How does an antibody hold on to a surface made largely of loops? This site on hydroxymyristoyl-ACP dehydratase, from Gammaproteobacteria, mixes prolines and greasy side chains with polar groups and exposed backbone, and a polar group that gives up water needs a new partner. All structures and binding effects here come from prediction, and none has been measured.

The target sequence: MTVTNNAASHRISDQHPALPGHFPNRPIVPAVVILSTLFNELADKYPNWQLCGIKKLKLLLPLQANQAFTVSFDDIKNNGLRFKCWIEDPTPMPIEAATPSTLMAEGHLKLKPARV

The starting nanobody: QVQLVESGGGLVQTGDSLRLSCAASGRTSSISKMGWFRQAPGKERELVAAIYWDDGSTYYADFAKGRFTISRDNAKNMLYLRMSSLKPEDTAVYYCAARARIIVGGELYRINYWGQGTQVTVSS

A model of the two together, with the target as the first chain:
Amino acid sequence: MTVTNNAASHRISDQHPALPGHFPNRPIVPAVVILSTLFNELADKYPNWQLCGIKKLKLLLPLQANQAFTVSFDDIKNNGLRFKCWIEDPTPMPIEAATPSTLMAEGHLKLKPARV
Amino acid sequence: QVQLVESGGGLVQTGDSLRLSCAASGRTSSISKMGWFRQAPGKERELVAAIYWDDGSTYYADFAKGRFTISRDNAKNMLYLRMSSLKPEDTAVYYCAARARIIVGGELYRINYWGQGTQVTVSS
Repeated sequence: MTVTNNAASHRISDQHPALPGHFPNRPIVPAVVILSTLFNELADKYPNWQLCGIKKLKLLLPLQANQAFTVSFDDIKNNGLRFKCWIEDPTPMPIEAATPSTLMAEGHLKLKPARV
Repeated sequence: QVQLVESGGGLVQTGDSLRLSCAASGRTSSISKMGWFRQAPGKERELVAAIYWDDGSTYYADFAKGRFTISRDNAKNMLYLRMSSLKPEDTAVYYCAARARIIVGGELYRINYWGQGTQVTVSS
């Protein structure tokens, strides 16, 4: 069975205020910035739900400034929502027919229905 | 699945301009990049120009810089390539391509879809 979810691409500018002083030539994006991006996408895609907490967060690879990543969400189950973050391929338009993506982060959010 | 249909090719003279169009249909919300490739007889298919779907930034091959312009119409799911100052060396089949994100079994893949191509012939 094939399941397709919405996926959007995000990029954290090397001018982001949270980045100065870490890695001047290729700053590493702090986890809180990645999470803030994730929470904004959650609010846009699931307006009838509110974030209650984070059950799990696993950071597998560092994210550099200006490196694009994609967030994907599973279906909401039992007031929970699993997510994954994937590093985007920087190649402008590769000719290879299909390539797997590299998992950067994953986790599990706790949600509750939004008040009307 | 994404379907791509090119149009706008033809026979033109050196120095002419030509605009190629590509209509995208199907699951277009999964597209992350679109671009134009070309293939001349006896040569490998090569990237001409690409546009990143999320932020609209563009890429051009060296031979295309200053002469070709890639653009899009998101509302109509159209991709364009305006080619100017055409040369005989630009003679090729031009292909529209879309790279889409798809999730299968919890894994994200990036896959290419191709149009059938449109012939551009530039006579001297």

Numbering runs sequentially along each chain. Each candidate is built on the working design, the best so far, and compared with it. Mutations are always the binder's.

We begin with A50I and R110D, which together are predicted to be damaging. Originally, A50 in CDR2 rests on target P92, while R110 in CDR3 hydrogen-bonds to target I87, T99 and S101. Crowding or charge reversal could be responsible, but no reliable pose emerges.

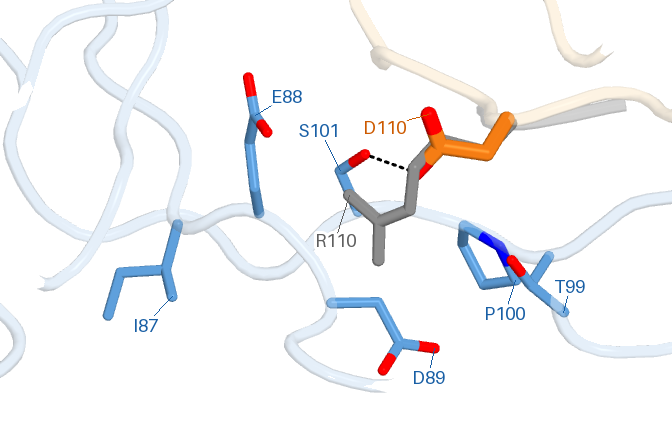
R110D near target I87, T99 and S101, with the old side chain gray, the new one orange and target residues blue. Only one of the repeated predictions is pictured each time, with dashes for its possible hydrogen bonds; the text counts only contacts that most of the models share.

K33E with Y109H scores below the working design. K33 in CDR1 donates hydrogen bonds to the backbone of target D89 and T91, which a glutamate side chain cannot do, and Y109 in CDR3 covers target P100. The new contacts are uncertain.

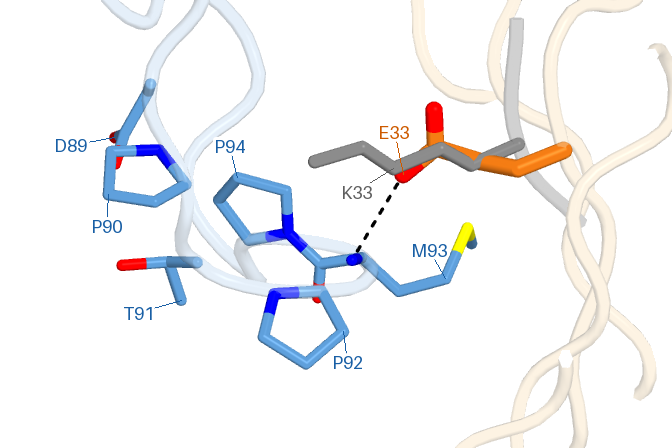
K33E beside target D89 and T91.

Y59H and R99G are predicted to destabilize the complex. Y59 in CDR2 leans on target P92; R99 in CDR3 lies along target M93 and P94 and hydrogen-bonds to E96 and T99. Glycine offers no such reach, though this candidate's placement is unresolved.

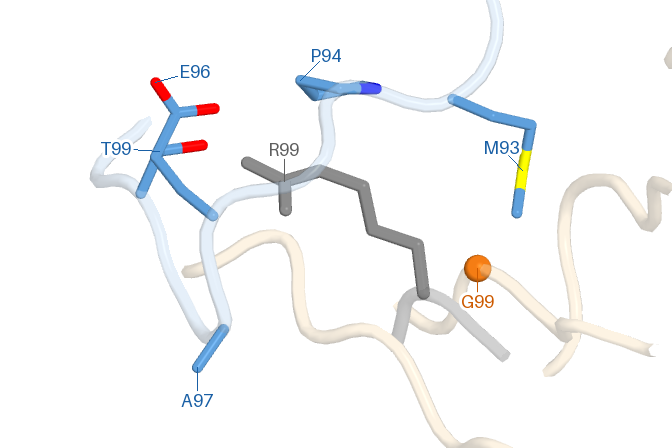
R99G with target M93, P94, E96 and T99.

With R27L and R99M, the nanobody is predicted to bind more weakly. Position 27 in CDR1 has no lasting contact either way. Methionine only grazes target M93 and loses the arginine's hydrogen bonds, suggesting that a greasy chain is not enough.

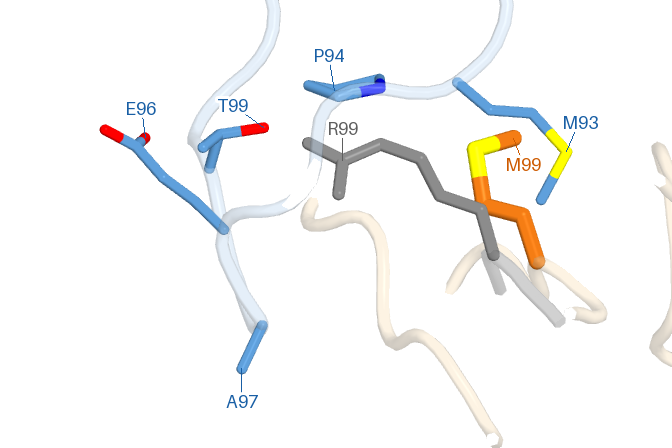
R99M with target M93, E96 and T99.

G35K, Y52F, A97S and R110W score far below the working design. Binder G35 and A97 sit at the fringe of target M93, Y52F removes the hydroxyl that bonds to target P90's backbone, and R110W replaces a well-connected arginine. Without a trustworthy pose, we cannot divide the blame.

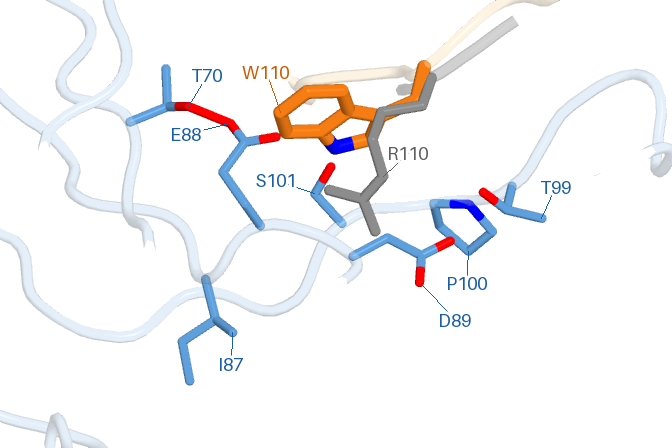
R110W, overlaid on the earlier pose, near target I87, T99 and S101.

R27E plus G35S is predicted to be severely damaging. Both CDR1 positions have little target contact beforehand, and the candidate cannot be placed reliably, so contacts do not explain this.

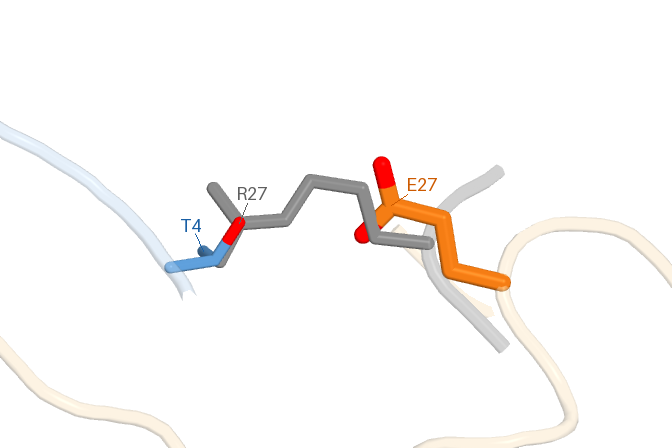
R27E near target T4.

R101N, I103V, G106Y and N112Y, all in CDR3, are predicted to weaken binding. The substitutions remove R101's salt bridge to target E88 and the N112 amide that bonds to the target backbone at P94 through E96. I103 is peripheral, and G106's backbone bonds to target K84. What replaces these contacts is unclear.

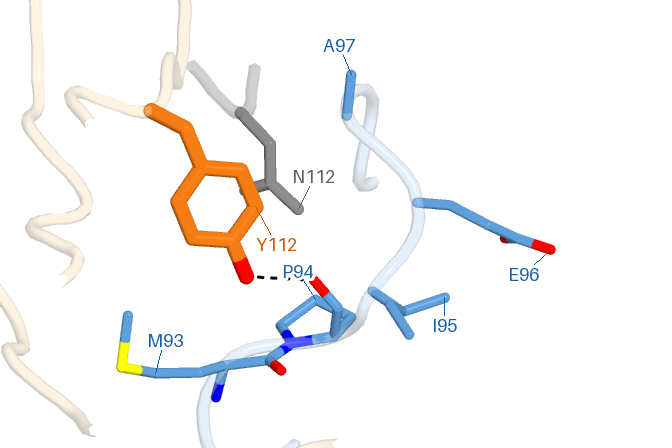
N112Y alongside target P94, I95 and E96.

Y59W, L108Y, Y109S and N112W are predicted to destabilize the complex greatly. Larger rings arrive where Y59 meets target P92, L108 meets target W86 and N112 meets the target backbone, while serine offers little cover for target P100. Poor fit is plausible, but there is no dependable pose.

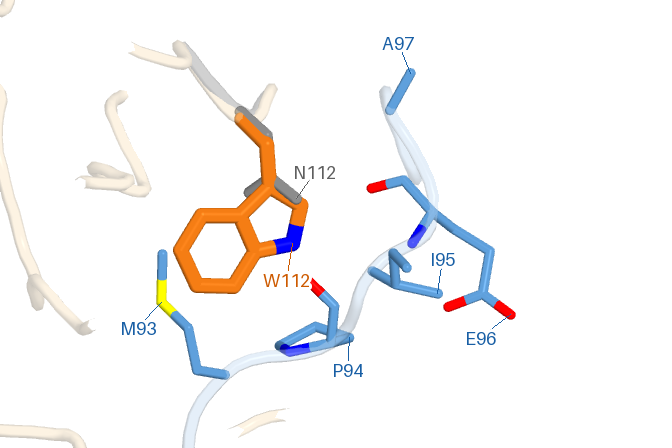
N112W, overlaid on the earlier pose, near target P94 through A97.

D54H, L108P, Y109A and N112I score far lower than the working design, again without a convincing pose. D54 only brushes target S9, and the changes at 109 and 112 remove a ring and an amide. Proline lacks a backbone NH, which may disrupt position 108's pairing with target S101.

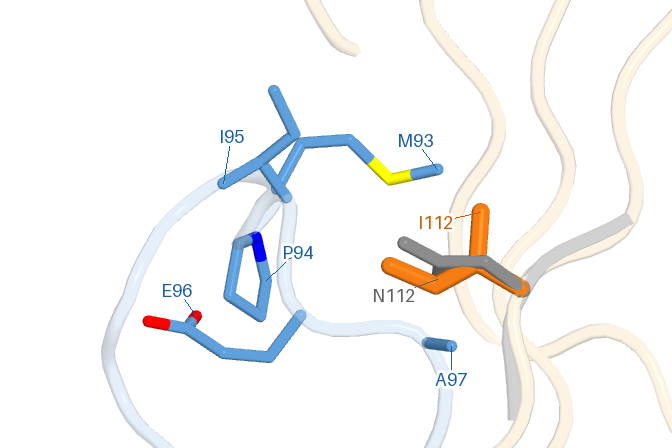
N112I, overlaid on the earlier pose, near target P94 through A97.

I102V with I103L is predicted to be advantageous. In CDR3, position 102 still just skims the target's N-terminus, but 103 goes from glancing contacts to packing on target S72. Moving the branch point outward may improve the fit. Binder D54 and R101 also gain hydrogen bonds to target S9 and T70. Both mutations enter the working design.

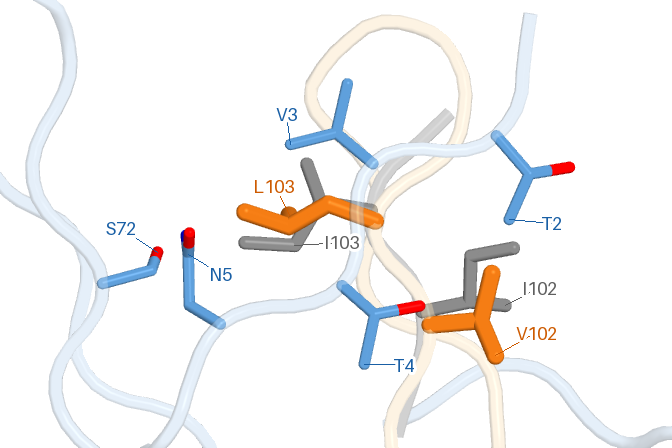
I103L and I102V near target T2 through N5 and S72.

G106D and I111W are predicted to bind much more weakly. G106 bonds to target K84 through its backbone, and I111 lightly touches target A97 and A98. Aspartate may restrict the loop, or tryptophan may crowd it; the modelling gives no firm pose.

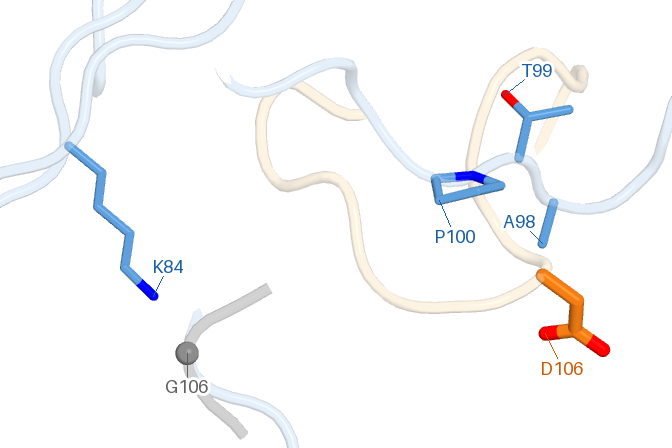
G106D, overlaid on the earlier pose, near target K84.

R27W with L108E is predicted to stabilize the complex. Where arginine hardly reaches the target, tryptophan packs on its T4 and N5. Glutamate preserves leucine's packing on target W86 and backbone pairing with S101, and adds hydrogen bonds to target N6 and T70, which seems to suit this partly polar patch. The salt bridge to target E88 passes from binder R101 to K33. We keep both mutations.

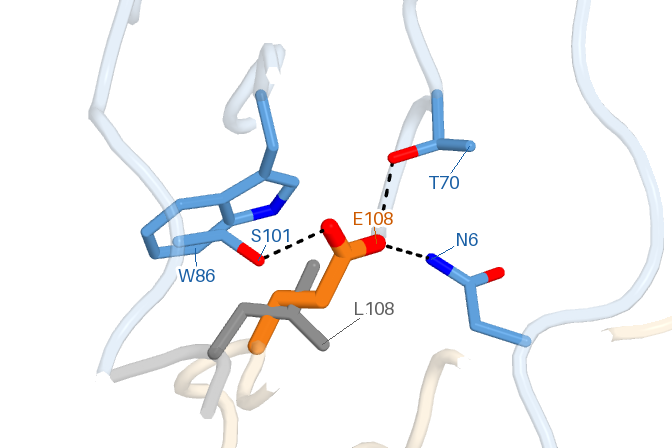
L108E among target N6, T70, W86 and S101.

A50P and E108L score far below this new working design. Leucine still packs on target W86 but gives up the bonds to N6 and T70. Proline at 50 loses target P92, and binder W27 loses its packing, so the reversal at 108 may be only part of the cost.

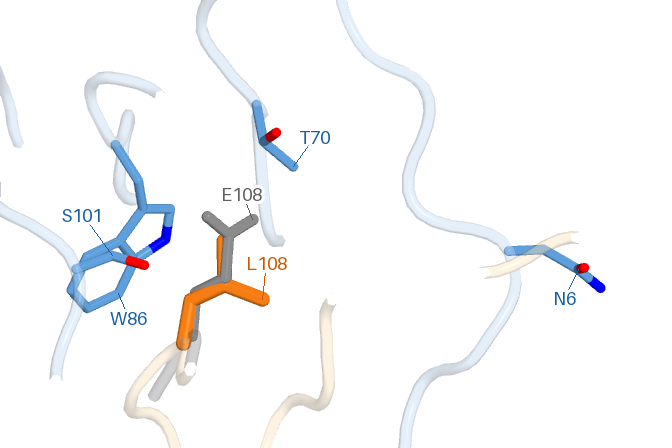
E108L among target N6, T70, W86 and S101.

S29G with V102G is predicted to be damaging. Both positions contact the target's N-terminal segment only lightly, before and after. Yet binder W27 loses its packing and R101 its backbone pairing with target N6, perhaps because glycines loosen CDR1 and CDR3.

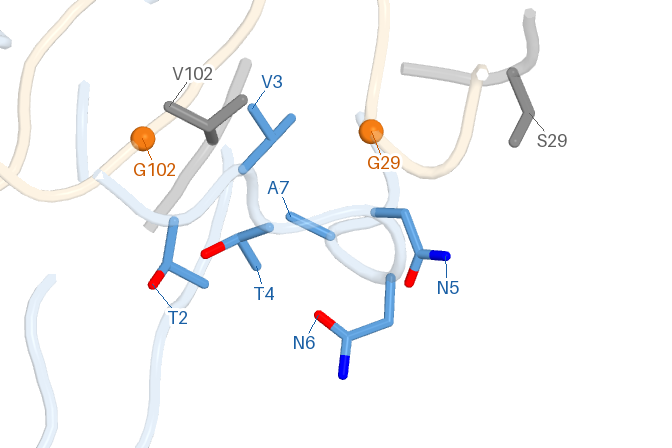
V102G and S29G along target T2 through A7.

For R101H and Y109S, the prediction is much weaker binding. Histidine keeps contact with target T70 and bonds to E88, but loses the arginine's bonds to N6 and A7. Serine scarcely reaches target T99 and P100, which tyrosine covers, and binder W27 again loses its packing.

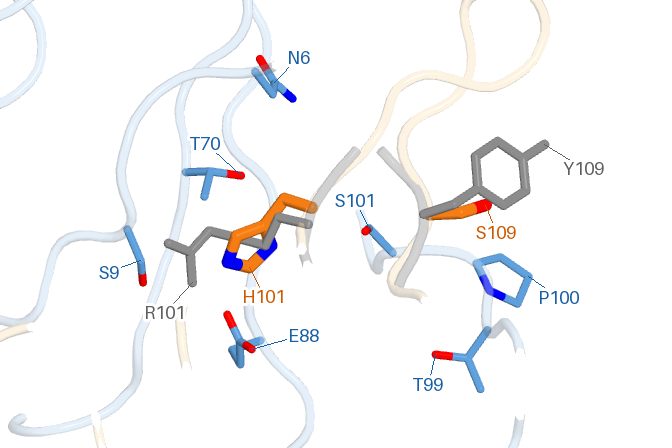
R101H and Y109S with target N6, T70, E88, T99 and P100.

S32K, R101A, Y109W and N112T together score above the working design. In CDR1, lysine trades serine's bond to target E88 for bonds to S9 and the backbone of N6 and A7, possibly taking over from arginine 101. Tryptophan extends the packing to target A98. Alanine and threonine shed side-chain bonds but keep backbone pairing with target N6 and A97, respectively. Binder D54 and D55 gain salt bridges to target R11. No single mutation can take the credit, and all are carried forward.

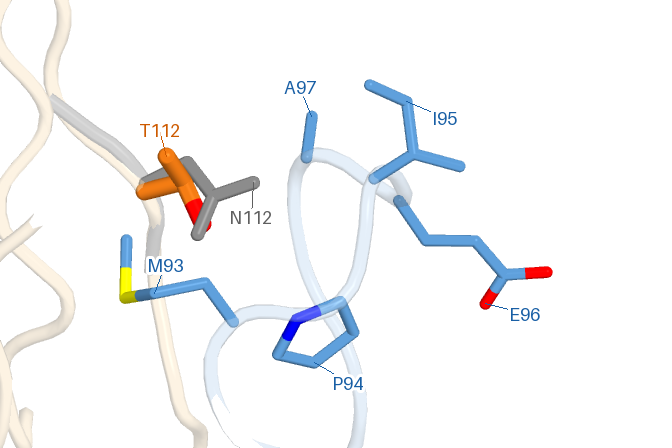
N112T alongside target P94 through A97.

A98Y with E108V is predicted to be highly destabilizing. Binder position 98 in CDR3 remains marginal to target M93. Valine packs on target W86 but, like leucine, cannot supply glutamate's bonds to N6 and T70. Binder W27 and S29 also lose contact with target N5.

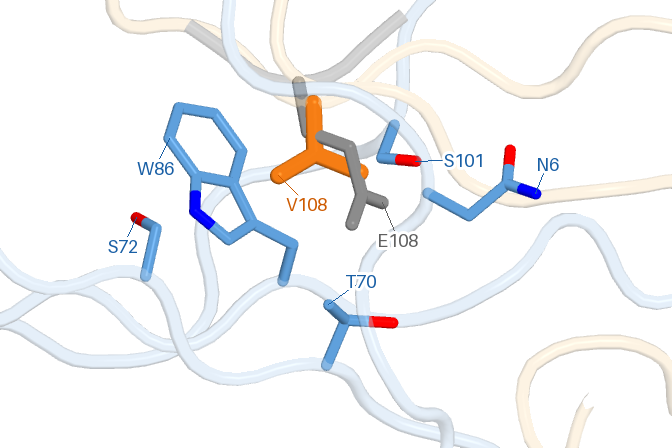
E108V among target N6, T70, W86 and S101.

The best design overall carries R27W, S32K, R101A, I102V, I103L, L108E, Y109W and N112T. It is predicted to bind far more tightly than the start, with moderate confidence in its interface.

Its sequence: QVQLVESGGGLVQTGDSLRLSCAASGWTSSIKKMGWFRQAPGKERELVAAIYWDDGSTYYADFAKGRFTISRDNAKNMLYLRMSSLKPEDTAVYYCAARAAVLVGGEEWRITYWGQGTQVTVSS

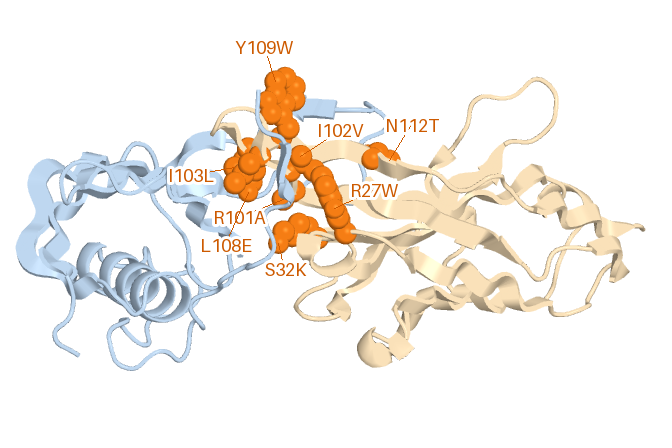
The final complex, with the target pale blue, the binder pale orange and the changed side chains as orange spheres.

So what does this target want? The predictions favor a CDR3 that pairs backbone to backbone, through binder positions 101, 103, 105, 108, 110 and 112. They favor glutamate at 108, which both packs and hydrogen-bonds, a large aromatic at 109 over target P100, leucine at 103 against target S72, and tryptophan at 27 on the target's N-terminal segment. Binder F37, L47, A50 and Y59 supply nonpolar cover for target P92 and M93. Lysines at 32 and 33 and arginines at 99 and 110 serve the target's backbone and polar groups, while aspartates at 54 and 55 meet target R11.

The predictions disfavor removing the positive charge at 33, 99 or 110, shrinking 109, returning 108 to a purely greasy side chain, putting large rings at 112 and introducing glycines at 29 and 102. Since mutations always come in groups, each of these preferences remains an inference.